The target is the polymerase beta nucleotidyltransferase domain-containing protein of Candidatus Hakubella thermalkaliphila.

Target sequence: MGEKRLADKNVESGRREQQLERKSLLWRQAVTQFIDLLKETYGTNFCQAILFGSRAREDAEKVSDVDILVVLRDYRDYWAELHRVADLAYASTFDSDIPVVISAFPIRESEYYQEETPLLLNVRREGVRVG

Starting minibinder sequence: MKEEEKKISEKEKKEAEKKMEKVDEKVKKVSKKIESGEVDNPEIVIEILEVIYEFNELWESFKGDEKSKPAQKIRMFLIALKFLLIRLLRQQSQ

This is the structural model for those sequences.
């Protein structure tokens, strides 16, 4: 009696799992690089970074965004700071052909803890600190 | 058969980047008004909505090139403008 297991499906599942693991490693590397840039740029003004958004919903989009809230002690002008954080996010993926886009948004530490906007409620419920 | 290539030309990218700079200058002015507390002017809501419309039009220019730097910034700006709009409306309702 032959052992007709689902070996072919197991091999196909294993290759798919390896691809998912490689993609997971690449975006985590990009996030690590981004956090390093934030710490280097902001020093003690950097409080924390929190991953949020639809990344965990297993969305099969061609371009997967990694949404990060950047909590800073303070800043003078939101739009100027958004540009600065956006440039750092782009730089973190530029050199390494990483197939992931980091979208990052600054917020003051006081606003992060005090505001009850729909975004911040979702971040507090589903967010994962990454730095 | 229609062409399936959707790459934006370098001339089109530079033209879109110029439009982005013009829209960005509008947002800088609105953002400063919000940060300074000058939020009792109803035109600020209209300015934000107009800028959102302009960025959405620019976003359509980058379909098929969503990883490019301009496209990534447009996406971030659209989300950030929602933050500004919500904060503005909360301030006006007080």
């Amino acid at each position: 009696m032959g052992e007709k297991r689902l070996a072919d499906k197991n091999v196909e599942s294993g290759r798919r799992e390896q691809q998912l693991e490689r993609k997971s490693l690449l975006w985590r590397q990009a996030v690590t690089q981004f956090i390093d840039l934030l710490k280097e740029t902001y020093g003690t003004n950097f409080c924390q970074a929190i991953l949020f958004g639809s990344r965990a919903r297993e969305d099969a989009e061609k371009v997967s965004d990694v949404d990060i809230l950047v909590v800073l002690r303070d800043y003078r002008d939101y739009w100027a700071e958004l540009h600065r954080v956006a440039d750092l996010a782009y730089a973190s993926t530029f050199d390494s052909d990483i197939p992931v886009v980091i979208s990052a948004f600054p917020i003051r530490e006081s606003e992060y803890y005090q505001e009850e906007t729909p975004l911040l409620l979702n971040v507090r419920r589903e967010g994962v600190r990454v730095g | 058969m229609k062409e399936e290539e959707k790459k934006i030309s370098e001339k089109e990218k530079k033209e879109a980047e110029k439009k982005m700079e013009k829209v960005d200058e509008k947002v800088k002015k609105v953002s400063k008004k919000i940060e300074s507390g000058e939020v009792d002017n109803p035109e600020i809501v209209i300015e934000i909505l107009e800028v959102i419309y302009e960025f959405n039009e620019l976003w359509e220019s980058f379909k098929g090139d969503e990883k490019s730097k301009p496209a990534q910034k447009i996406r971030m700006f659209l989300i950030a403008l929602k933050f500004l709009l919500i904060r503005l409306l909360r301030q006006q309702s007080q």

All structures and binding outcomes here are computed predictions, and none comes from a laboratory measurement.

## Round 1: D24R and I86L

Together, D24R and I86L are predicted to diminish binding sharply. In the starting binder, Asp24 on helix 1 hydrogen-bonds to the target's Trp79 and His83, while Ile86 on helix 3 only grazes target Thr117. The variant cannot be placed reliably on the target, so its contacts are unknown and neither substitution can be singled out. The starting design remains the current lead.

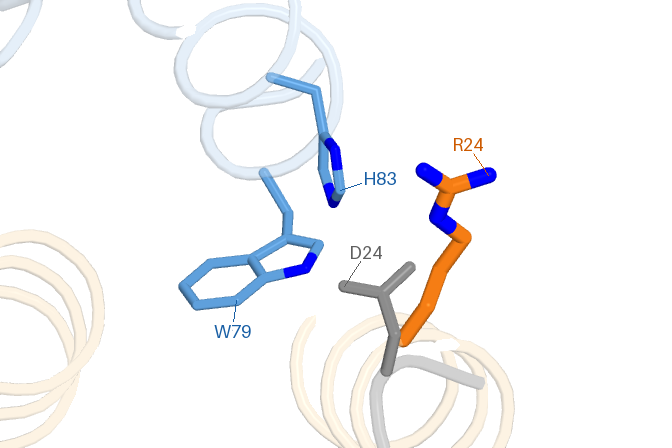
D24R, laid onto the earlier pose beside target Trp79 and His83, with the old side chain gray, the new one orange and target residues blue. Only one of the repeated predictions is pictured each time, with dashes for its possible hydrogen bonds; a bond that most other predictions lack is treated as absent in the text.

## Round 2: D24L

D24L alone is expected to hurt. Leucine is close to aspartate in size, but its side chain cannot hydrogen-bond: the bonds to target Trp79 and His83 vanish, leaving slight contact with His83. Binder Glu35 also loses its salt bridge to target Arg108. The two rings seem to need a polar partner here, and Asp24 stays.

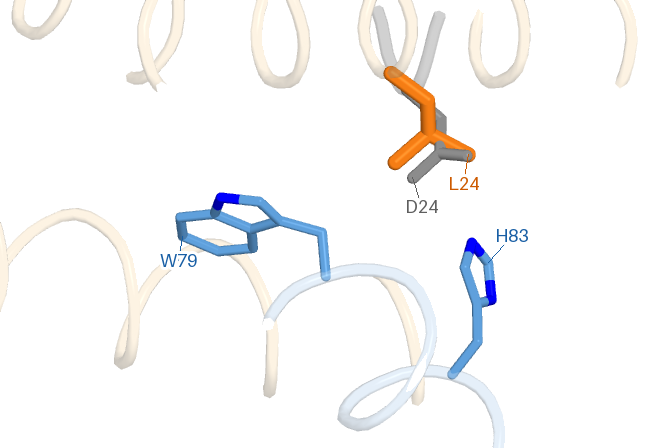
D24L with target Trp79 and His83.

## Round 3: K67I

K67I leaves predicted binding about unchanged. Lys67, in a binder loop, brushes the target's Tyr90 and Pro99, and isoleucine just as lightly brushes Tyr90 and Phe94. Binder Arg75 loses its packing on target Asp65 and its hydrogen bond to Ser103, with no evident net cost. The substitution is not kept.

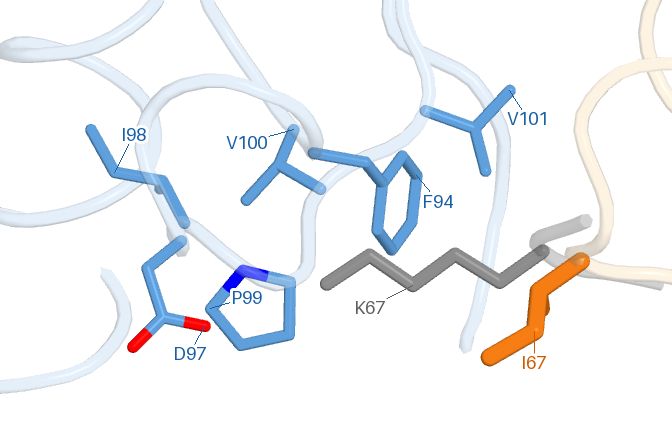
K67I near target Phe94, Pro99 and Val101.

## Round 4: V27I

For V27I, the predicted effect is strongly negative. Valine and isoleucine at this helix 1 position both pack against target Trp79, so the contacts do not explain the drop. One possibility is that the extra carbon crowds a tight space beside the indole ring. The current lead keeps Val27.

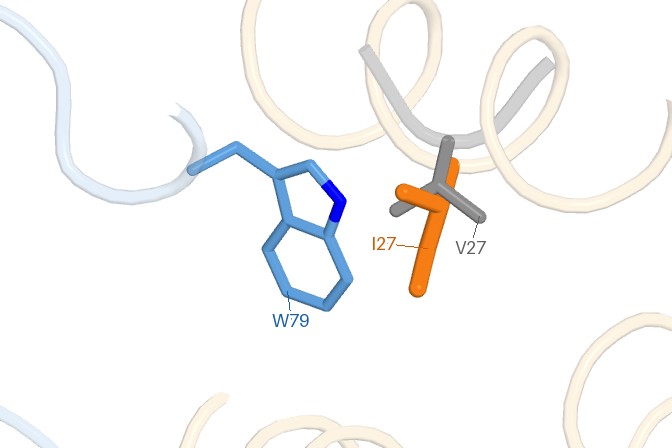
V27I against target Trp79.

## Round 5: F77I and R87T

Combining F77I with R87T is expected to hurt badly. On binder helix 3, Phe77 rests against the target's Trp79, Leu82 and His83, which the smaller isoleucine hardly reaches. Arg87 forms salt bridges with target Glu111 and Glu115, whereas the short, neutral threonine only skims Thr117. The bridge from binder Glu35 to target Arg108 also goes. Lost packing, lost charge pairing or both could be responsible, and the pair is dropped.

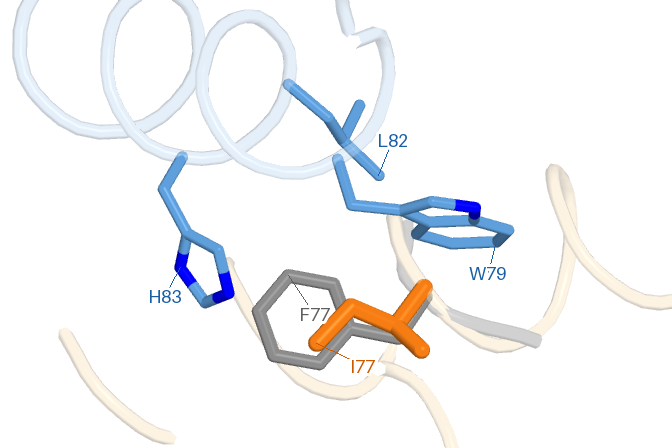
F77I with target Trp79, Leu82 and His83.

## Round 6: K67R and F77Y

K67R with F77Y is predicted to diminish binding greatly. No dependable pose emerges, so there are no new contacts to read. Arginine preserves the charge of the binder's peripheral Lys67, while tyrosine adds a hydroxyl to a ring nestled against target Trp79, Leu82 and His83. Burying that hydroxyl is the likelier problem, though this pairing cannot prove it. Neither substitution is kept.

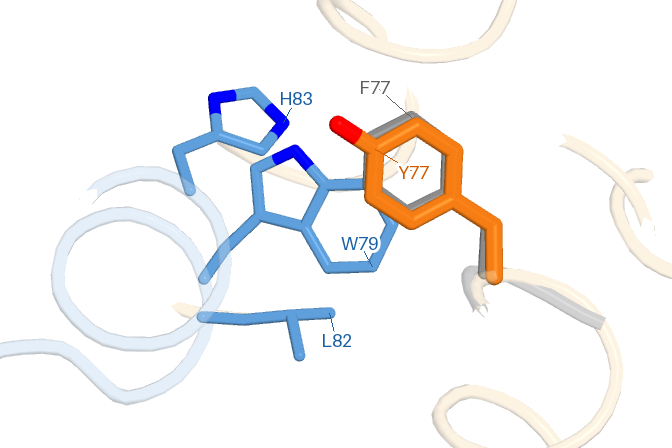
F77Y with target Trp79, Leu82 and His83.

## Round 7: K73E

The predicted effect of K73E is negative. Lys73 on binder helix 3 hydrogen-bonds to target His83 and forms a salt bridge with Asp87. Glutamate loses both and sets a negative charge beside that same aspartate. Attraction probably turns to repulsion, and new packing of binder Phe55 on target Trp79 does not compensate. Lys73 stays.

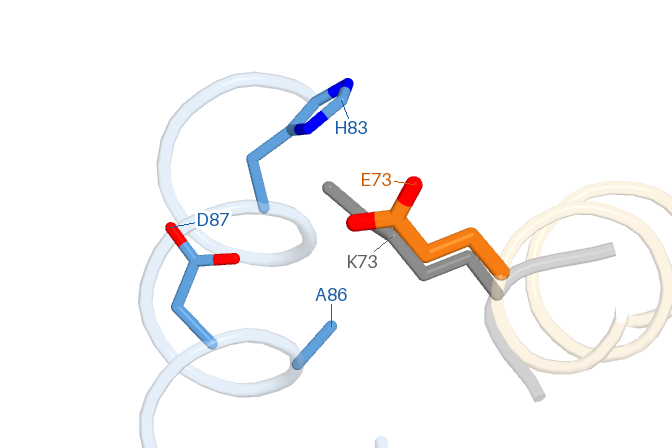
K73E facing target His83, Ala86 and Asp87.

## Round 8: D24Q and E35D

D24Q and E35D together are expected to hurt severely. Binder Gln24 keeps none of aspartate's bonds to target Trp79 and His83. Glu35, also on helix 1, reaches the target's Tyr78 backbone and Arg108, but the shorter aspartate makes no lasting contact. Binder Lys73 loses its bond to His83 too. Both substitutions look conservative, yet polar contacts depend on reach and direction. Their separate costs are unknown, and both are discarded.

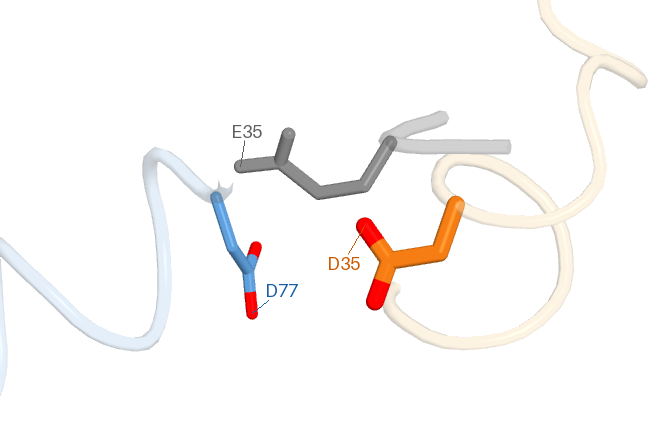
E35D near target Asp77, with the old binder laid onto the new pose.

## Round 9: L81V and L84A

Shortening two helix 3 leucines, through L81V and L84A, is predicted to diminish binding. Binder Val81 still packs on target Trp79, as leucine does, but Ala84 gives up Leu84's contact with target Tyr78. Reduced hydrophobic cover of these rings is a reasonable explanation, although neither substitution is tested alone. Both leucines remain.

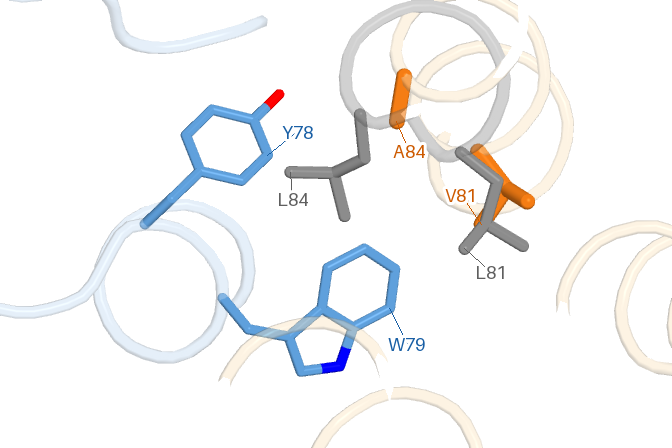
L81V and L84A beside target Tyr78 and Trp79.

## Round 10: I86E

I86E is predicted to boost binding. Where the binder's isoleucine only grazes target Thr117, glutamate packs against Thr117 and Pro118 and hydrogen-bonds to the backbone of Leu119. A carboxylate suits an exposed backbone NH, which likely explains the gain. Binder Phe83 also picks up packing on target Leu120, and binder Glu35 on Tyr78, although Glu35 now lies near the like-charged Glu111. This variant becomes the current lead.

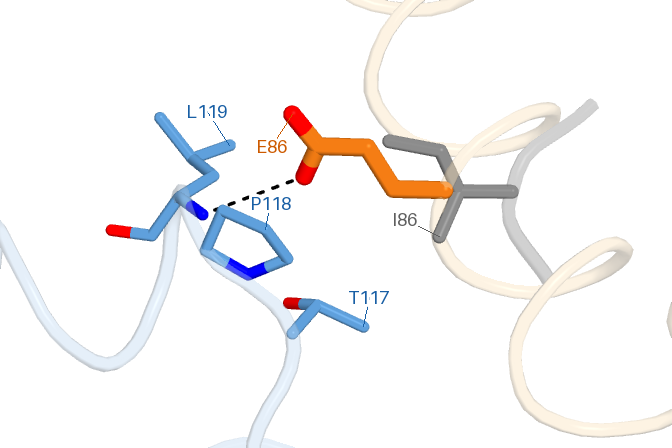
I86E with target Thr117, Pro118 and Leu119.

## Round 11: K69V

K69V is expected to hurt. Lys69 on binder helix 3 lies against target Tyr90 and forms a salt bridge with Asp87; valine keeps only the packing. Binder Lys73 also loses its hydrogen bond to target His83. As in round 7, the result suggests that the target's Asp87 favors positive neighbors. Lys69 is retained.

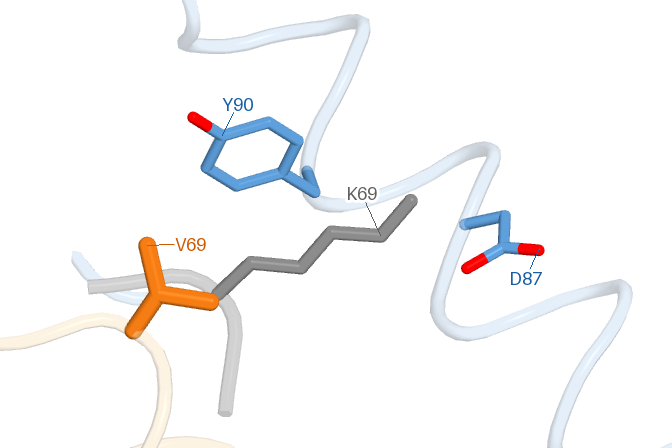
K69V with target Asp87 and Tyr90.

## Round 12: D24L and K67E

For D24L with K67E, the predicted effect is heavily negative. Binder Leu24 again forfeits the bonds to target Trp79 and His83. In the current lead, Lys67 hydrogen-bonds to the backbone of target Ile98; glutamate loses this and only brushes Tyr90. The drop exceeds that of D24L alone, so K67E may add a penalty, but round 2 starts from a different lead. Neither is adopted.

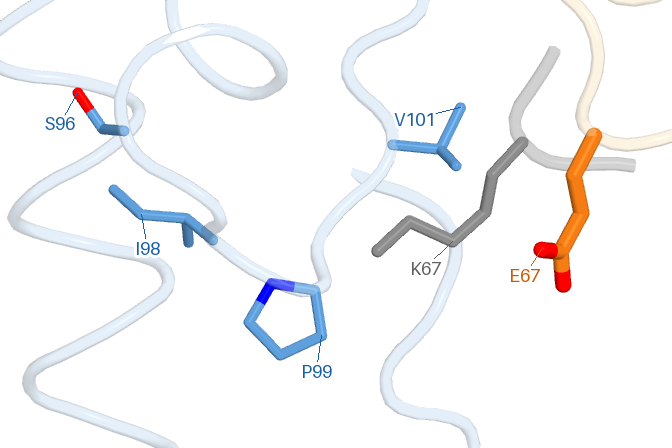
K67E near target Ser96, Ile98, Pro99 and Val101.

## Round 13: V27A and Q72V

V27A and Q72V together are expected to help. Binder Ala27 still packs on target Trp79, and the binder's Ser31 and Phe55 now do so too. On helix 3, Val72 gives up glutamine's contact with target Tyr90 but keeps Val101, a good nonpolar match. A smaller residue at 27 may let the binder settle closer around Trp79, consistent with round 4, but the credit cannot be divided. Both substitutions enter the current lead.

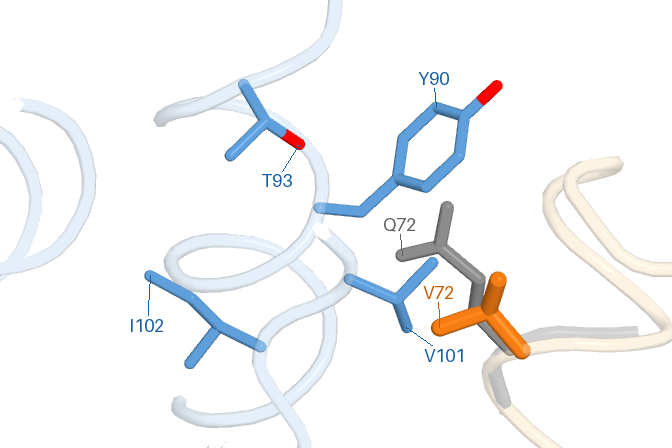
Q72V near target Tyr90, Thr93, Val101 and Ile102.

## Round 14: N56R and K67R

N56R with K67R makes little difference to predicted binding. Position 56 on binder helix 2 has no stable target contact with either side chain. Arg67 trades lysine's packing on target Val101 for packing on Pro99 and a hydrogen bond to its backbone, apparently an even exchange. The tolerance of arginine here points further toward F77Y as the trouble in round 6. The current lead stands.

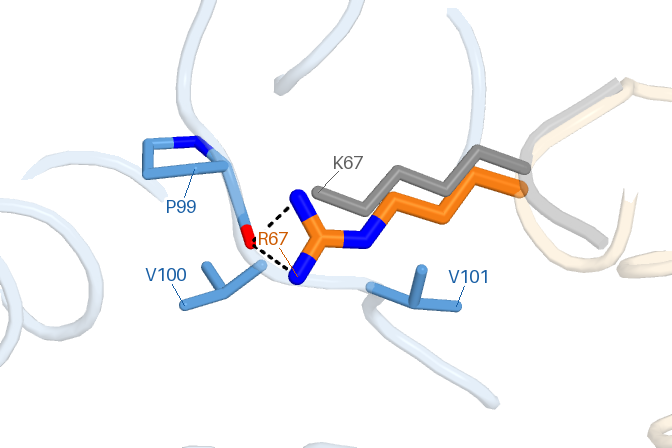
K67R with target Pro99, Val100 and Val101.

## Round 15: A27V and E86W

The pair A27V and E86W is predicted to diminish binding. Binder Val27 packs on target Trp79, but binder Ser31 and Phe55 lose their contacts with that ring. Trp86 packs on target Thr117 and Pro118 without glutamate's hydrogen bond to the Leu119 backbone. Each substitution undoes a feature of an earlier gain, so either may contribute. Ala27 and Glu86 stay.

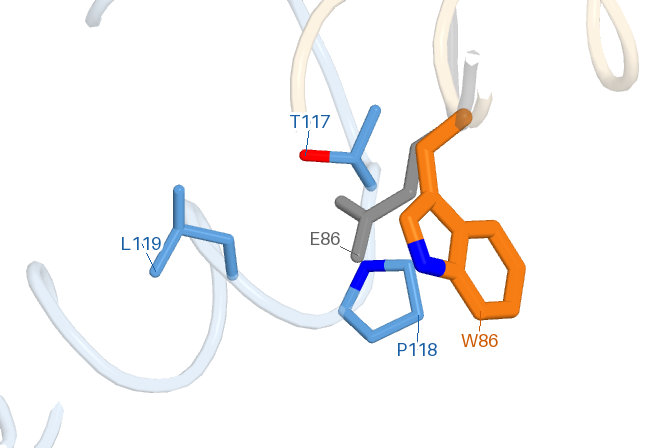
E86W with target Thr117, Pro118 and Leu119.

## Round 16: L78I

The predicted effect of L78I is neutral. Although it sits on binder helix 3 among interface residues, neither leucine nor isoleucine makes steady contact with the target. Exchanging these similar side chains presumably leaves the binding surface intact, and the current lead keeps Leu78.

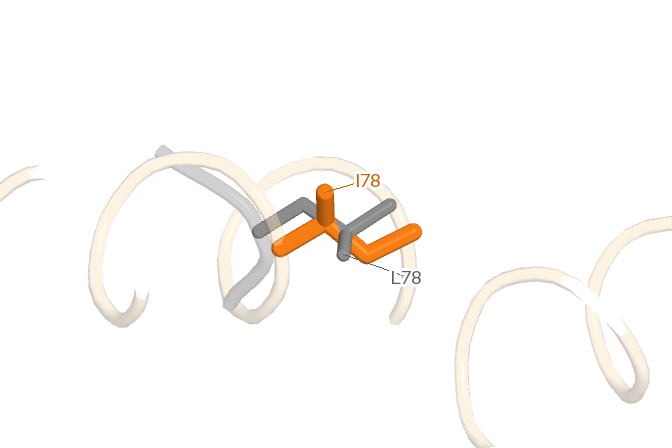
L78I, with no target residue close enough to be drawn.

## Round 17: D24F

D24F is expected to hurt considerably. The binder's new phenylalanine packs on target Trp79 and His83 but cannot replace aspartate's hydrogen bonds to them. Binder Phe55 also loses its packing on Trp79, and binder Glu35 on Tyr78. Aromatic contact seems a poor trade for a short, well-placed hydrogen-bond acceptor. Asp24 remains.

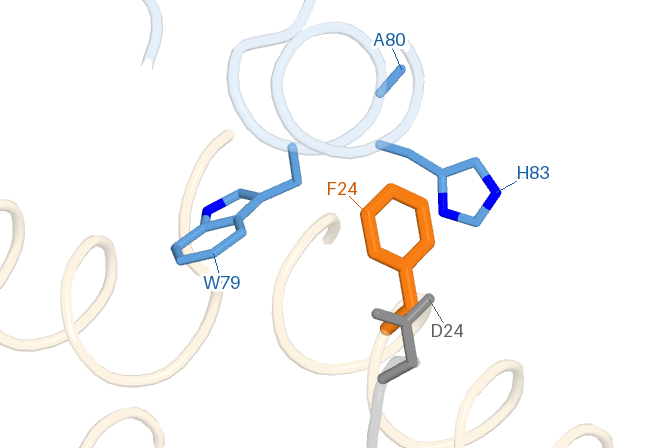
D24F near target Trp79, Ala80 and His83.

## Round 18: K67R and F83M

K67R with F83M leaves predicted binding essentially level. Binder Arg67 packs on target Pro99 in place of Val101. On helix 3, the binder's Phe83 contacts target Tyr78, Ile107, Leu119 and Leu120, while methionine contacts Tyr78, Phe105 and Leu119. This hydrophobic patch appears to accept a flexible chain about as well as a ring. Neither substitution is carried forward.

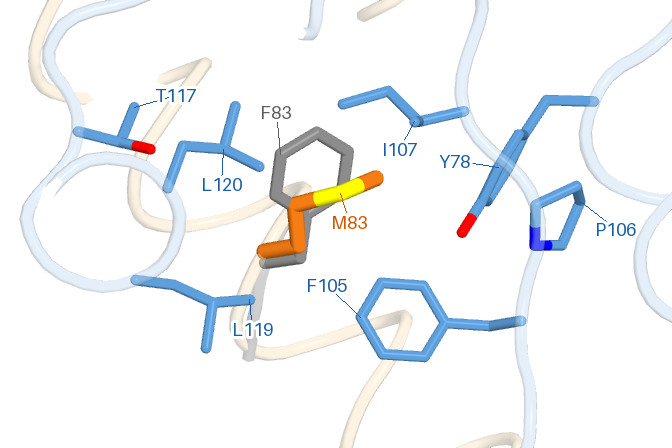
F83M among target Tyr78, Phe105, Ile107, Leu119 and Leu120.

## Round 19: K67R and Q91K

Together, K67R and Q91K are expected neither to help nor to hurt. Binder Arg67 leaves target Val101 to pack on Pro99 and hydrogen-bond to the Ile98 backbone, again without evident benefit. Position 91, near the end of binder helix 3, has no lasting target contact as glutamine or lysine. The current lead is unchanged.

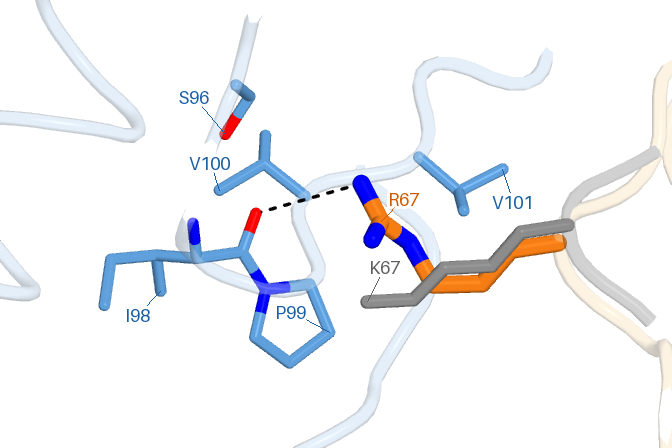
K67R near target Ile98, Pro99 and Val101.

## What the predictions favor

The best design is the lead from round 13, carrying V27A, Q72V and I86E. It is predicted to bind far better than the starting design, and its interface is modelled with confidence.

Final sequence: MKEEEKKISEKEKKEAEKKMEKVDEKAKKVSKKIESGEVDNPEIVIEILEVIYEFNELWESFKGDEKSKPAVKIRMFLIALKFLLERLLRQQSQ

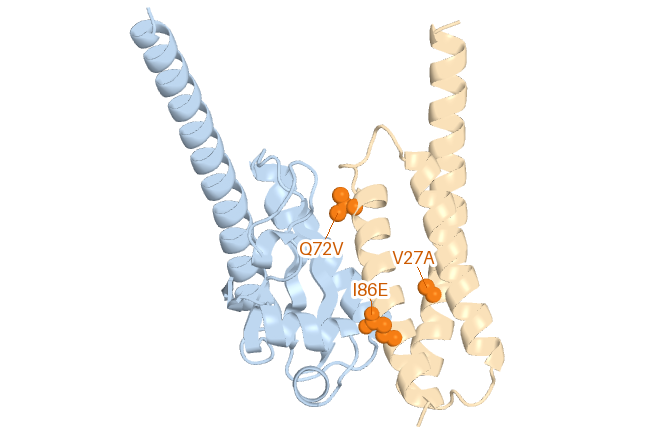
The final complex, with the target pale blue, the binder pale orange and the side chains that differ from the start as orange spheres.

The predictions favor a close hydrophobic fit around the target's Tyr78, Trp79, Leu82 and His83. The binder supplies this with Phe77, Leu81 and Leu84, alongside a small residue at 27. Binder position 83 covers the patch around target Leu119 with phenylalanine or methionine, and Val72 suits target Val101, though it is tested only with Ala27.

Around this core, the predictions favor precisely placed polar groups. The binder's Asp24 bonds to target Trp79 and His83, and every variant replacing it fares worse. Binder Glu86 meets the target's Leu119 backbone, and binder Glu35 reaches the Tyr78 backbone and Arg108. Positive side chains answer the target's acidic ones: Lys69 and Lys73 pair with Asp87, and Arg87 with Glu111 and Glu115.

Binder positions 56, 78 and 91 tolerate the substitutions tried, and 67 accepts isoleucine or arginine, with glutamate in doubt. The predictions argue against a hydrophobic residue at 24, extra bulk at 27, and loss of positive charge at 69 or 73. On the weaker evidence of paired substitutions, they also discourage replacing Phe77 or Glu86 and shortening the side chains at 35, 81, 84 or 87.